# Designing a minibinder against an invasion-associated locus B family protein

The target was an invasion-associated locus B family protein from Hyphomicrobiales.

Target sequence: MLFRRFLSGVAAAAFIAGAGFSPAVAQTAGAAAGANDKIESFGTWSTRCEKNEAGAEQCHAFVDVRIGEEKQRIAYVGIGYSSKDTDEDGQRDLFMFAITPLGTFLPNGIGWDVDGKEKFSQQFMYCLPGGCQTEILLTPERLNAIKNGAEMKVLFRLVGKGDVNVPVKLDGVSKAIAAIPVPKS

Starting binder sequence: MKKFKNAFFGLIQKIMMRFYKEAAESGDPKAKEMAIIQAKEMIEFYKQNGFSEKEIKEWEDVLKEIES

The two are predicted to dock like this:
């Protein structure tokens, strides 16, 4: 007889790393100079750049979405150019990717709502110990809505905690995207 | 062939490494302990799925850092 073990007994729906962080400490940790990365903030959104294994600089725009008084990370949302084989076609598109906590209710996927006008969703690809992963192509319509928008709601469900509906301000997102070098084709 | 075809696997792994380092530095011993457990699980996942020794060492270095 095996007692059913529920994976995350963590009280918060947040990532492990989010527990007990103050807002100032979390922002500093994301900008720490001790890493091989460079972070530039444009308001809510920032650009992070670091060298890959080949020594080439790779960049993405991001927001580290936190909630509650303890500023627990509820999602990491990034926008960047694909590193998949599509770059051999000489064309690079922008994608949005997200990392959500373990315990994500996968059948609902993740939803995005820009200013109540541009809405889209995607399924999760899989979960690893650090979280559940998903990515979606930013079509011209989605990208224009984000770059010209004021607010994007991030929507998903956590088992045992319910719906997550977090508004993310879009200030700085267009500048953060513009700061990403376009990869060579 | 790459075992996982998503466009951002490698980048997301580096982001998760930062999450574990942040947890270890948070001052919460429960968060540090969980980060250690999960980093060990990532090392085992990489070994079982044929990732290179360089990729595995990157995770092993993270584990050493957060254990210290």
């Amino acid at each position: 007889m095996l007692f059913r073990r529920f994976l995350s007994g963590v009280a918060a729906a947040a990532f492990i790393a989010g527990a007990g962080f103050s807002p100032a400490v979390a922002q500093t940790a994301g900008a720490a100079a001790g890493a091989n990365d460079k972070i530039e903030s444009f308001g809510t959104w920032s650009t992070r750049c670091e060298k890959n294994e080949a020594g080439a600089e790779q960049c993405h725009a991001f927001v580290d979405v936190r909630i509650g008084e303890e500023k627990q990370r509820i999602a990491y949302v990034g926008i960047g150019y694909s590193s998949k084989d599509t770059d051999e076609d000489g064309q690079r598109d922008l994608f949005m990717f997200a990392i959500t906590p373990l315990g994500t209710f996968l059948p609902n996927g993740i939803g995005w709502d820009v200013d109540g006008k541009e809405k889209f969703s995607q399924q999760f690809m899989y979960c690893l110990p650090g979280g559940c992963q998903t990515e979606i192509l930013l079509t011209p319509e989605r990208l224009n809505a984000i770059k010209n928008g004021a607010e994007m709601k991030v929507l998903f469900r956590l088992v045992g905690k319910g719906d997550v509906n977090v508004p993310v301000k879009l200030d700085g997102v267009s500048k953060a995207i513009a700061a990403i070098p376009v990869p060579k084709s | 062939m790459k075992k996982f075809k998503n466009a951002f696997f490698g980048l997301i792994q580096k982001i998760m490494m930062r999450f574990y380092k942040e947890a270890a530095e948070s001052g919460d011993p429960k968060a540090k302990e969980m980060a250690i457990i999960q980093a060990k699980e990532m090392i085992e996942f990489y070994k079982q799925n044929g990732f290179s020794e360089k990729e595995i060492k990157e995770w092993e270095d993270v584990l050493k850092e957060i254990e210290s």

All structures and effects on binding were computed, not measured experimentally.

## Round 1

The first replacements were N6→M, F9→K, I15→W and E22→L. On the target, N6 had hydrogen-bonded to Y126, F9 had rested on Y126 and L128, I15 had touched Y76, F97 and I99, and E22 had formed a salt bridge with R73.

Predicted binding was far weaker, and the starting design remained the current lead. The variant could not be placed reliably. A charged lysine on a nonpolar patch, a crowded tryptophan or the missing salt bridge could each have contributed.

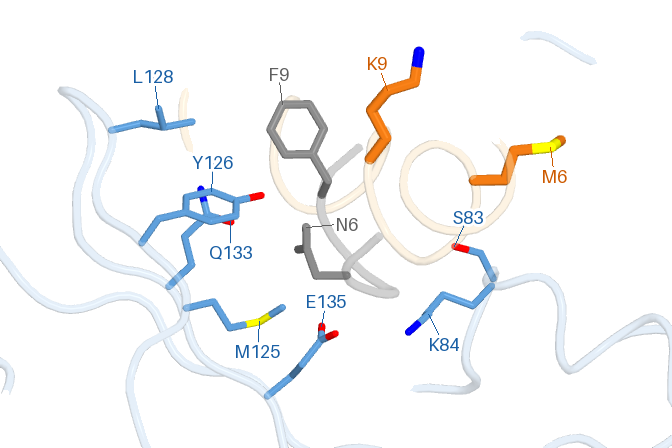
N6→M and F9→K laid onto the earlier pose near target M125, Y126 and L128, with old side chains gray, new ones orange and target residues blue. In every panel, a dashed line is a polar contact in that particular model; the text follows the consensus of the predictions, so the two can differ.

## Round 2

This round combined F9→N, L11→V and K14→E. Binder F9 had lain against target Y126 and L128, and L11 against target H60 and F97, while K14 had only grazed target E50.

The set was predicted to impair binding severely and was dropped. No dependable binding position emerged, possibly because shrinking two hydrophobic side chains of the first helix, and making one polar, left too little nonpolar contact.

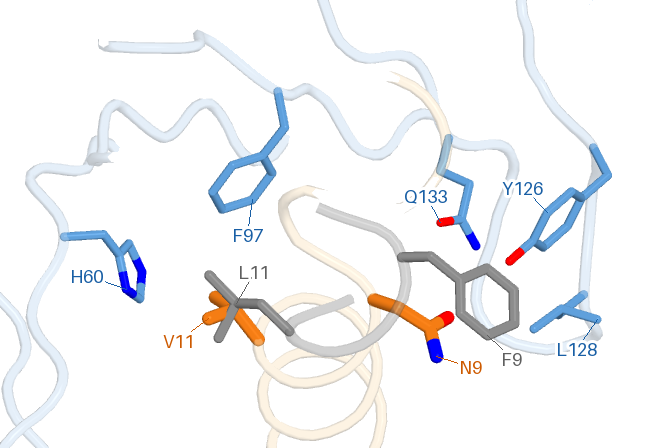
F9→N and L11→V with target H60, F97, Y126 and L128.

## Round 3

A7→P changed a binder loop residue that had touched target S82 and made a backbone hydrogen bond to target E135. M16→L changed a first-helix residue that had met target G130, G131 and Q133.

Predicted binding was weaker, so the starting design stayed. The variant's placement was uncertain, leaving no contacts to explain the loss.

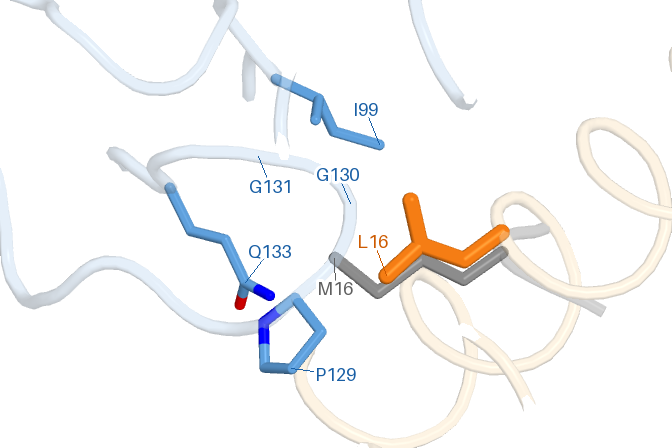
M16→L beside target G130, G131 and Q133.

## Round 4

K5→D and N6→T both lay in the binder's opening loop. K5 had brushed target K84, and N6 had contacted target M125 and Y126.

Predicted binding was essentially unchanged, and the pair was not kept. D5 formed a salt bridge with target K84, while T6 retained target M125 but lost the hydrogen bond to Y126. The gain and the loss may have offset each other.

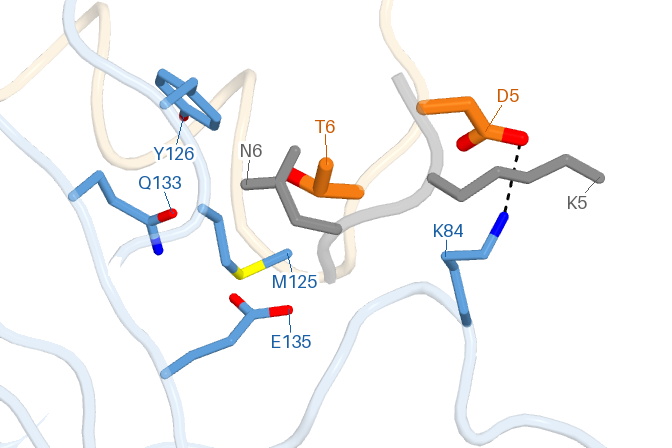
K5→D and N6→T near target K84, M125 and Y126.

## Round 5

N6→T, A7→P and M16→L returned, joined by R18→Y. On the target, N6 had touched M125 and Y126, A7 had touched S82 and E135, and M16 had met G130, G131 and Q133. Binder R18, in the first helix, had formed salt bridges with target D37 and E50 but sat close to the target's positive R48.

Predicted binding was stronger, and this variant became the current lead. T6 hydrogen-bonded to target Y126, P7 made a backbone-to-backbone hydrogen bond with target S83, L16 touched target G130, and Y18 lay against target R48.

Tyrosine can rest against an arginine without charge repulsion, which may have outweighed the lost salt bridges. Since A7→P and M16→L had fared poorly as a pair, R18→Y, N6→T or both probably made the difference, but neither was tested alone.

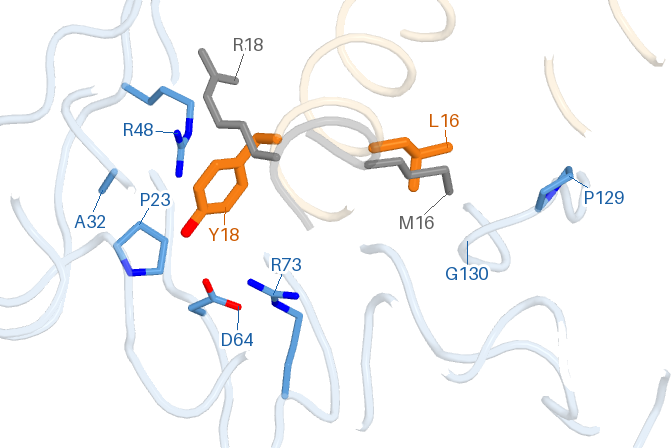
R18→Y and M16→L with target R48, P129 and G130.

## Round 6

The replacements were T6→F, P7→S, I12→V and Y20→A. Binder T6, P7 and Y20 had hydrogen-bonded to target Y126, S83 and P129, respectively. I12 had nestled against target F97, I99 and Q133.

Together they were predicted to impair binding, and the current lead stood. The binder shifted, F6 only skimmed target E135, and A20 had no lasting contact, although S7 still bonded to target S83. V12 lost target F97, suggesting that valine was too short, though its share of the loss was not isolated.

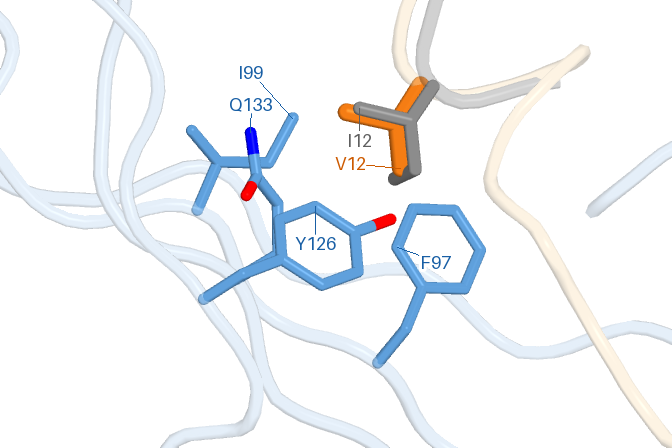
I12→V among target F97, I99, Y126 and Q133.

## Round 7

Next came I15→Y, F19→L, S26→H and M34→L. Binder I15 had contacted target H60, Y76, F97 and I99, and F19 had covered target R73, Y76 and I99. Binder S26 had scarcely reached the target, and M34 had made no consistent contact.

Predicted binding was much weaker, and the variant, which had no reliable placement, was discarded. Positions 15 and 19 were the likelier causes: tyrosine may have crowded the space that isoleucine filled, while leucine lacked phenylalanine's broad, flat face.

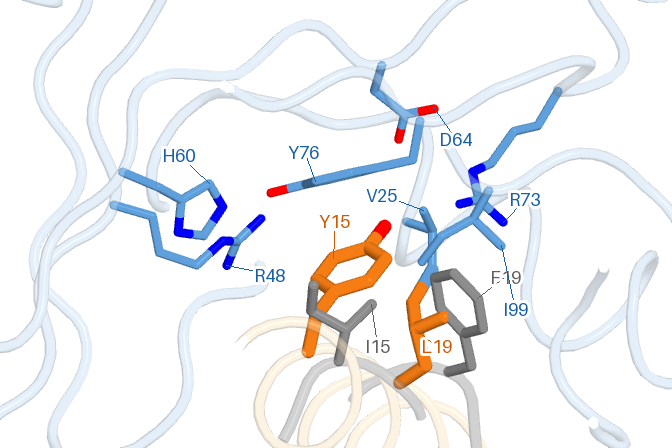
I15→Y and F19→L with target H60, R73, Y76 and I99.

## Round 8

F9→S, I15→S and E22→D all fell in the binder's first helix. F9 had touched target Y126 and L128, I15 had occupied the patch around target F97, and E22 had paired with target R66 and R73.

These changes were predicted to impair binding greatly and were not retained. The complex could not be modelled with confidence. The small, polar serines probably gave up hydrophobic packing, and aspartate, though still negative, may have been too short to reach both arginines.

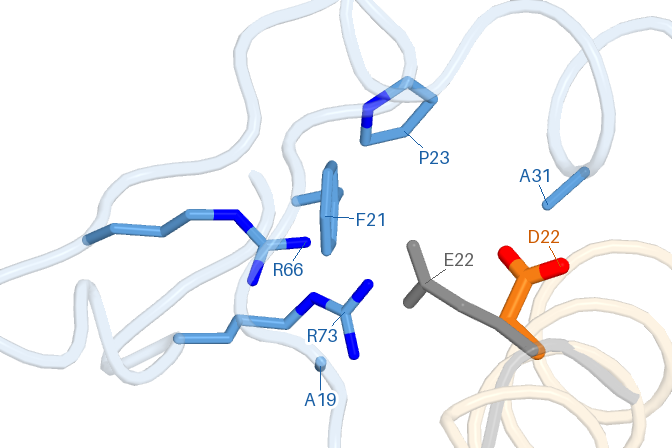
E22→D laid onto the earlier pose near target R66 and R73.

## Round 9

The single replacement E58→K reversed a charge in the binder's third helix, where E58 had been near the similarly negative target E53.

Predicted binding stayed about the same, so the current lead was kept. K58 formed a salt bridge with target E53, and the binder shifted. Such a pair may add little when water competes for both charges.

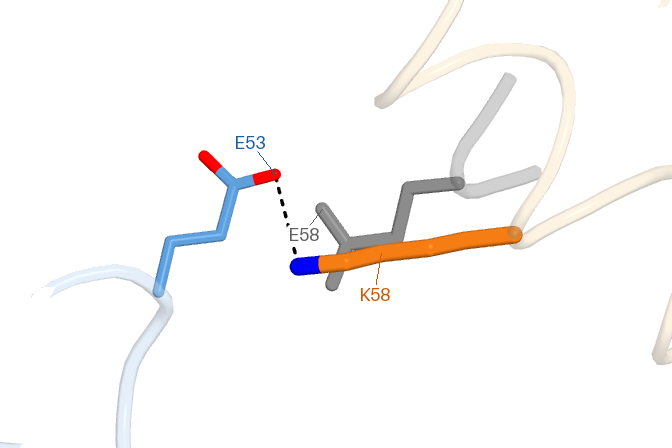
E58→K beside target E53.

## Round 10

This round brought F9→S, E22→N, D28→E and Q38→K. On the target, F9 had contacted Y126 and L128, E22 had bridged R66 and R73, and Q38 had leaned on P129. Binder loop residue D28 had had no regular partner.

Far weaker predicted binding ruled the set out, and no trustworthy arrangement was found. Losing the ring at position 9 was again a plausible cause, as was removing the negative charge that faced the two arginines.

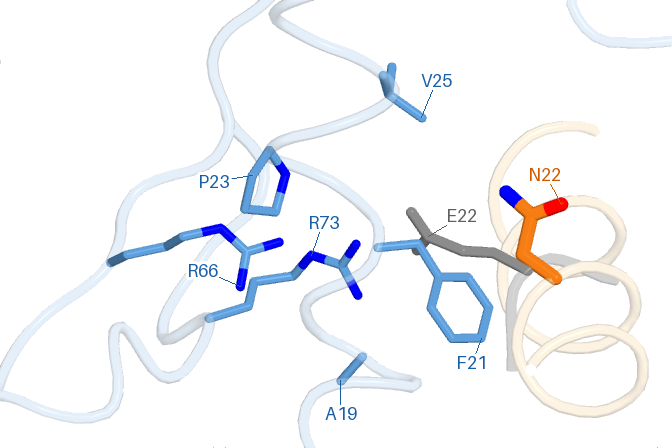
E22→N near target R66 and R73.

## Round 11

F9→Y was paired with M42→I. Binder F9 had rested on target Y126 and L128, while M42, in the second helix, had spanned target L128 and P129.

The pair was predicted to impair binding and was set aside. Y9 kept both partners, but I42 lost target L128. The binder moved, and target P129 lost its hydrogen bond from Y20 and its contact with E41. Branched isoleucine may have lacked methionine's reach, although the added hydroxyl at position 9 could also have mattered.

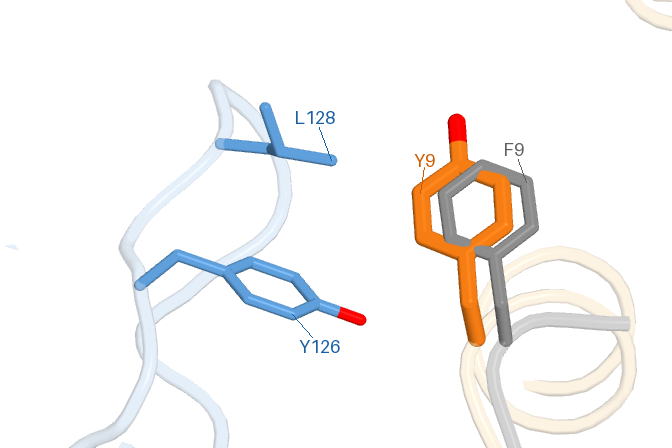
F9→Y against target Y126 and L128.

## Round 12

F8→L was tested alone. From the binder's opening loop, F8 had touched target G80, Y81, S82, F95, F97 and E135.

The replacement was predicted to improve binding and entered the current lead. L8 kept target F95, F97 and E135 and made a backbone hydrogen bond to E135. As the binder shifted, its P7, I12 and Y20 gained packing against target F95, E135 and P129, respectively, while I15 lost target F97. Leucine touched fewer residues itself, but its smaller size may have let its neighbors settle more closely.

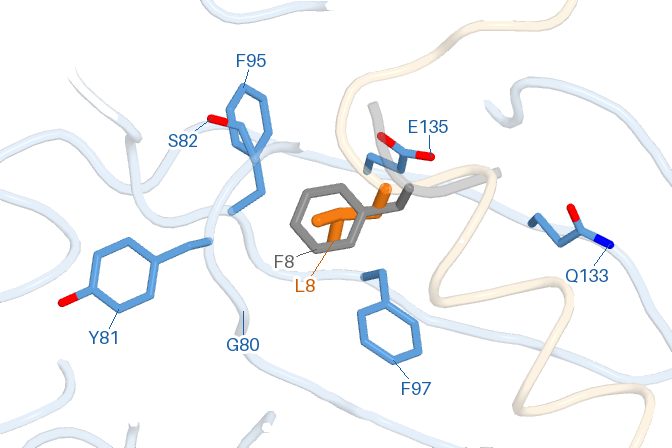
F8→L with target S82, F95, F97 and E135.

## Round 13

K5→D was combined with Y20→A. Binder K5 had made only glancing contact with target T86, whereas Y20 had lain on target P129 and hydrogen-bonded to its backbone.

Predicted binding was stronger, and both were carried forward. D5 made a backbone hydrogen bond to target K84. A20 had no stable contact, but binder Q38 took up a hydrogen bond to the P129 backbone, and binder F4 and Y18 gained target Y126 and A33, respectively.

Aspartate may have suited the nearby lysine while Q38 compensated for the tyrosine. Both replacements had appeared in sets that were not kept, so context probably mattered.

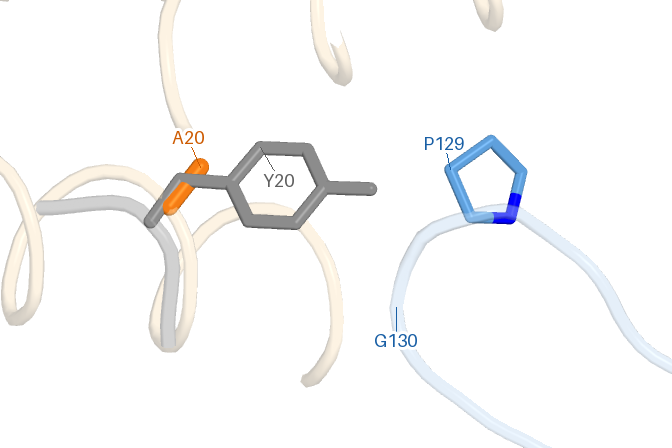
Y20→A near target P129 and G130.

## Round 14

The replacements were M1→S, at the binder's start, and E58→K and I66→V, in its third helix. None of the old residues had touched the target consistently in the current lead.

The trio was predicted to improve binding and was adopted. The new residues made no sustained contact either, so the contacts did not explain the gain.

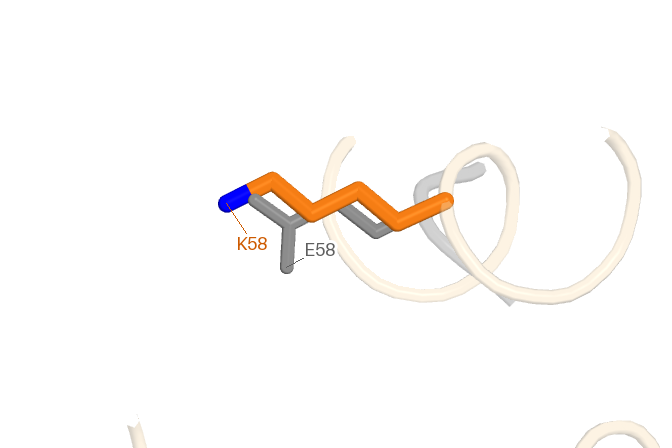
E58→K, with no target residue near enough to be drawn.

## Round 15

This round tested P7→K, Q13→M and A31→N. Binder P7 had touched target S82 and F95 and bonded through its backbone to target S83. Q13 had lightly brushed target L128 and Q133, as A31 had target G9.

Predicted binding was far weaker, and the current lead remained. K7 preserved proline's contacts and added a backbone hydrogen bond to target E135, and M13 settled on target L128. However, binder D5 and T6 lost their hydrogen bonds to target K84 and E135, and I12 lost contact with E135. Proline's rigidity may have organized the loop, though the contacts only partly explained so large a drop.

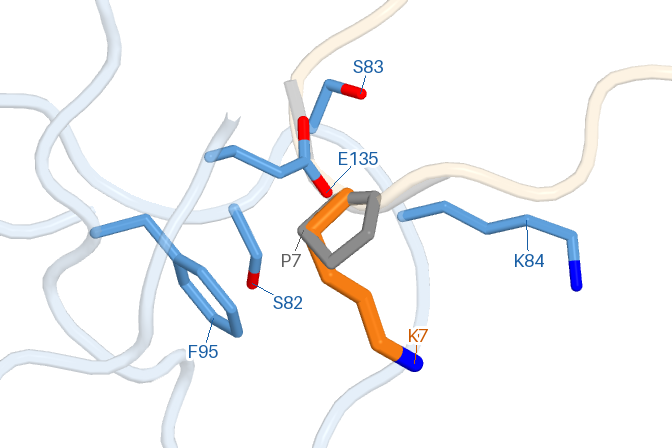
P7→K with target S82, S83, K84, F95 and E135.

## The best design and what the target favored

The design from round 14 was the best overall, with far stronger predicted binding than the start. It carried M1→S, K5→D, N6→T, A7→P, F8→L, M16→L, R18→Y, Y20→A, E58→K and I66→V.

Final binder sequence: SKKFDTPLFGLIQKILMYFAKEAAESGDPKAKEMAIIQAKEMIEFYKQNGFSEKEIKKWEDVLKEVES

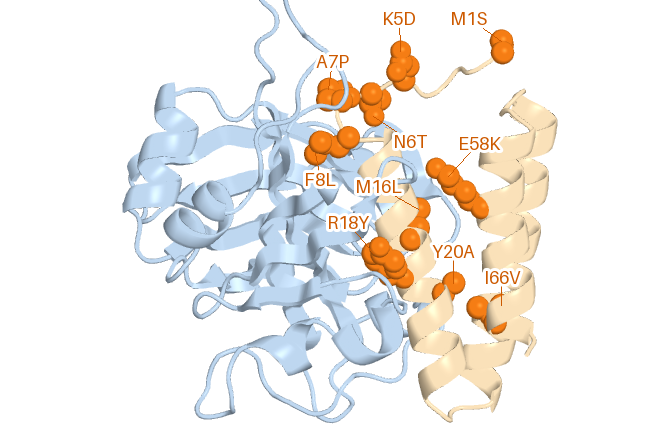
The final complex, with the target pale blue, the binder pale orange and side chains that differ from the start as orange spheres.

The predictions favored a hydrophobic binder face, with L8, L11, I12, I15 and F19 covering the target surface around Y76, F95, F97 and I99. Binder F9 lay on target Y126, and M42 on target L128 and P129. Size mattered as well: leucine in place of phenylalanine at position 8 was the only gain traced to a single replacement.

Around that face, the favored binder had D5, T6 and P7 hydrogen-bonding to target K84, E135 and S83, an uncharged aromatic Y18 against target R48, and a negative E22 facing target R66 and R73. Position 20 did not need a large side chain, and a salt bridge from position 58 brought no clear benefit.

Although the evidence came from combined replacements, the predictions argued against polar residues at binder position 9, shorter side chains at 11 and 12, bulky aromatics or serine at 15, leucine at 19, isoleucine at 42, and giving up P7 or E22.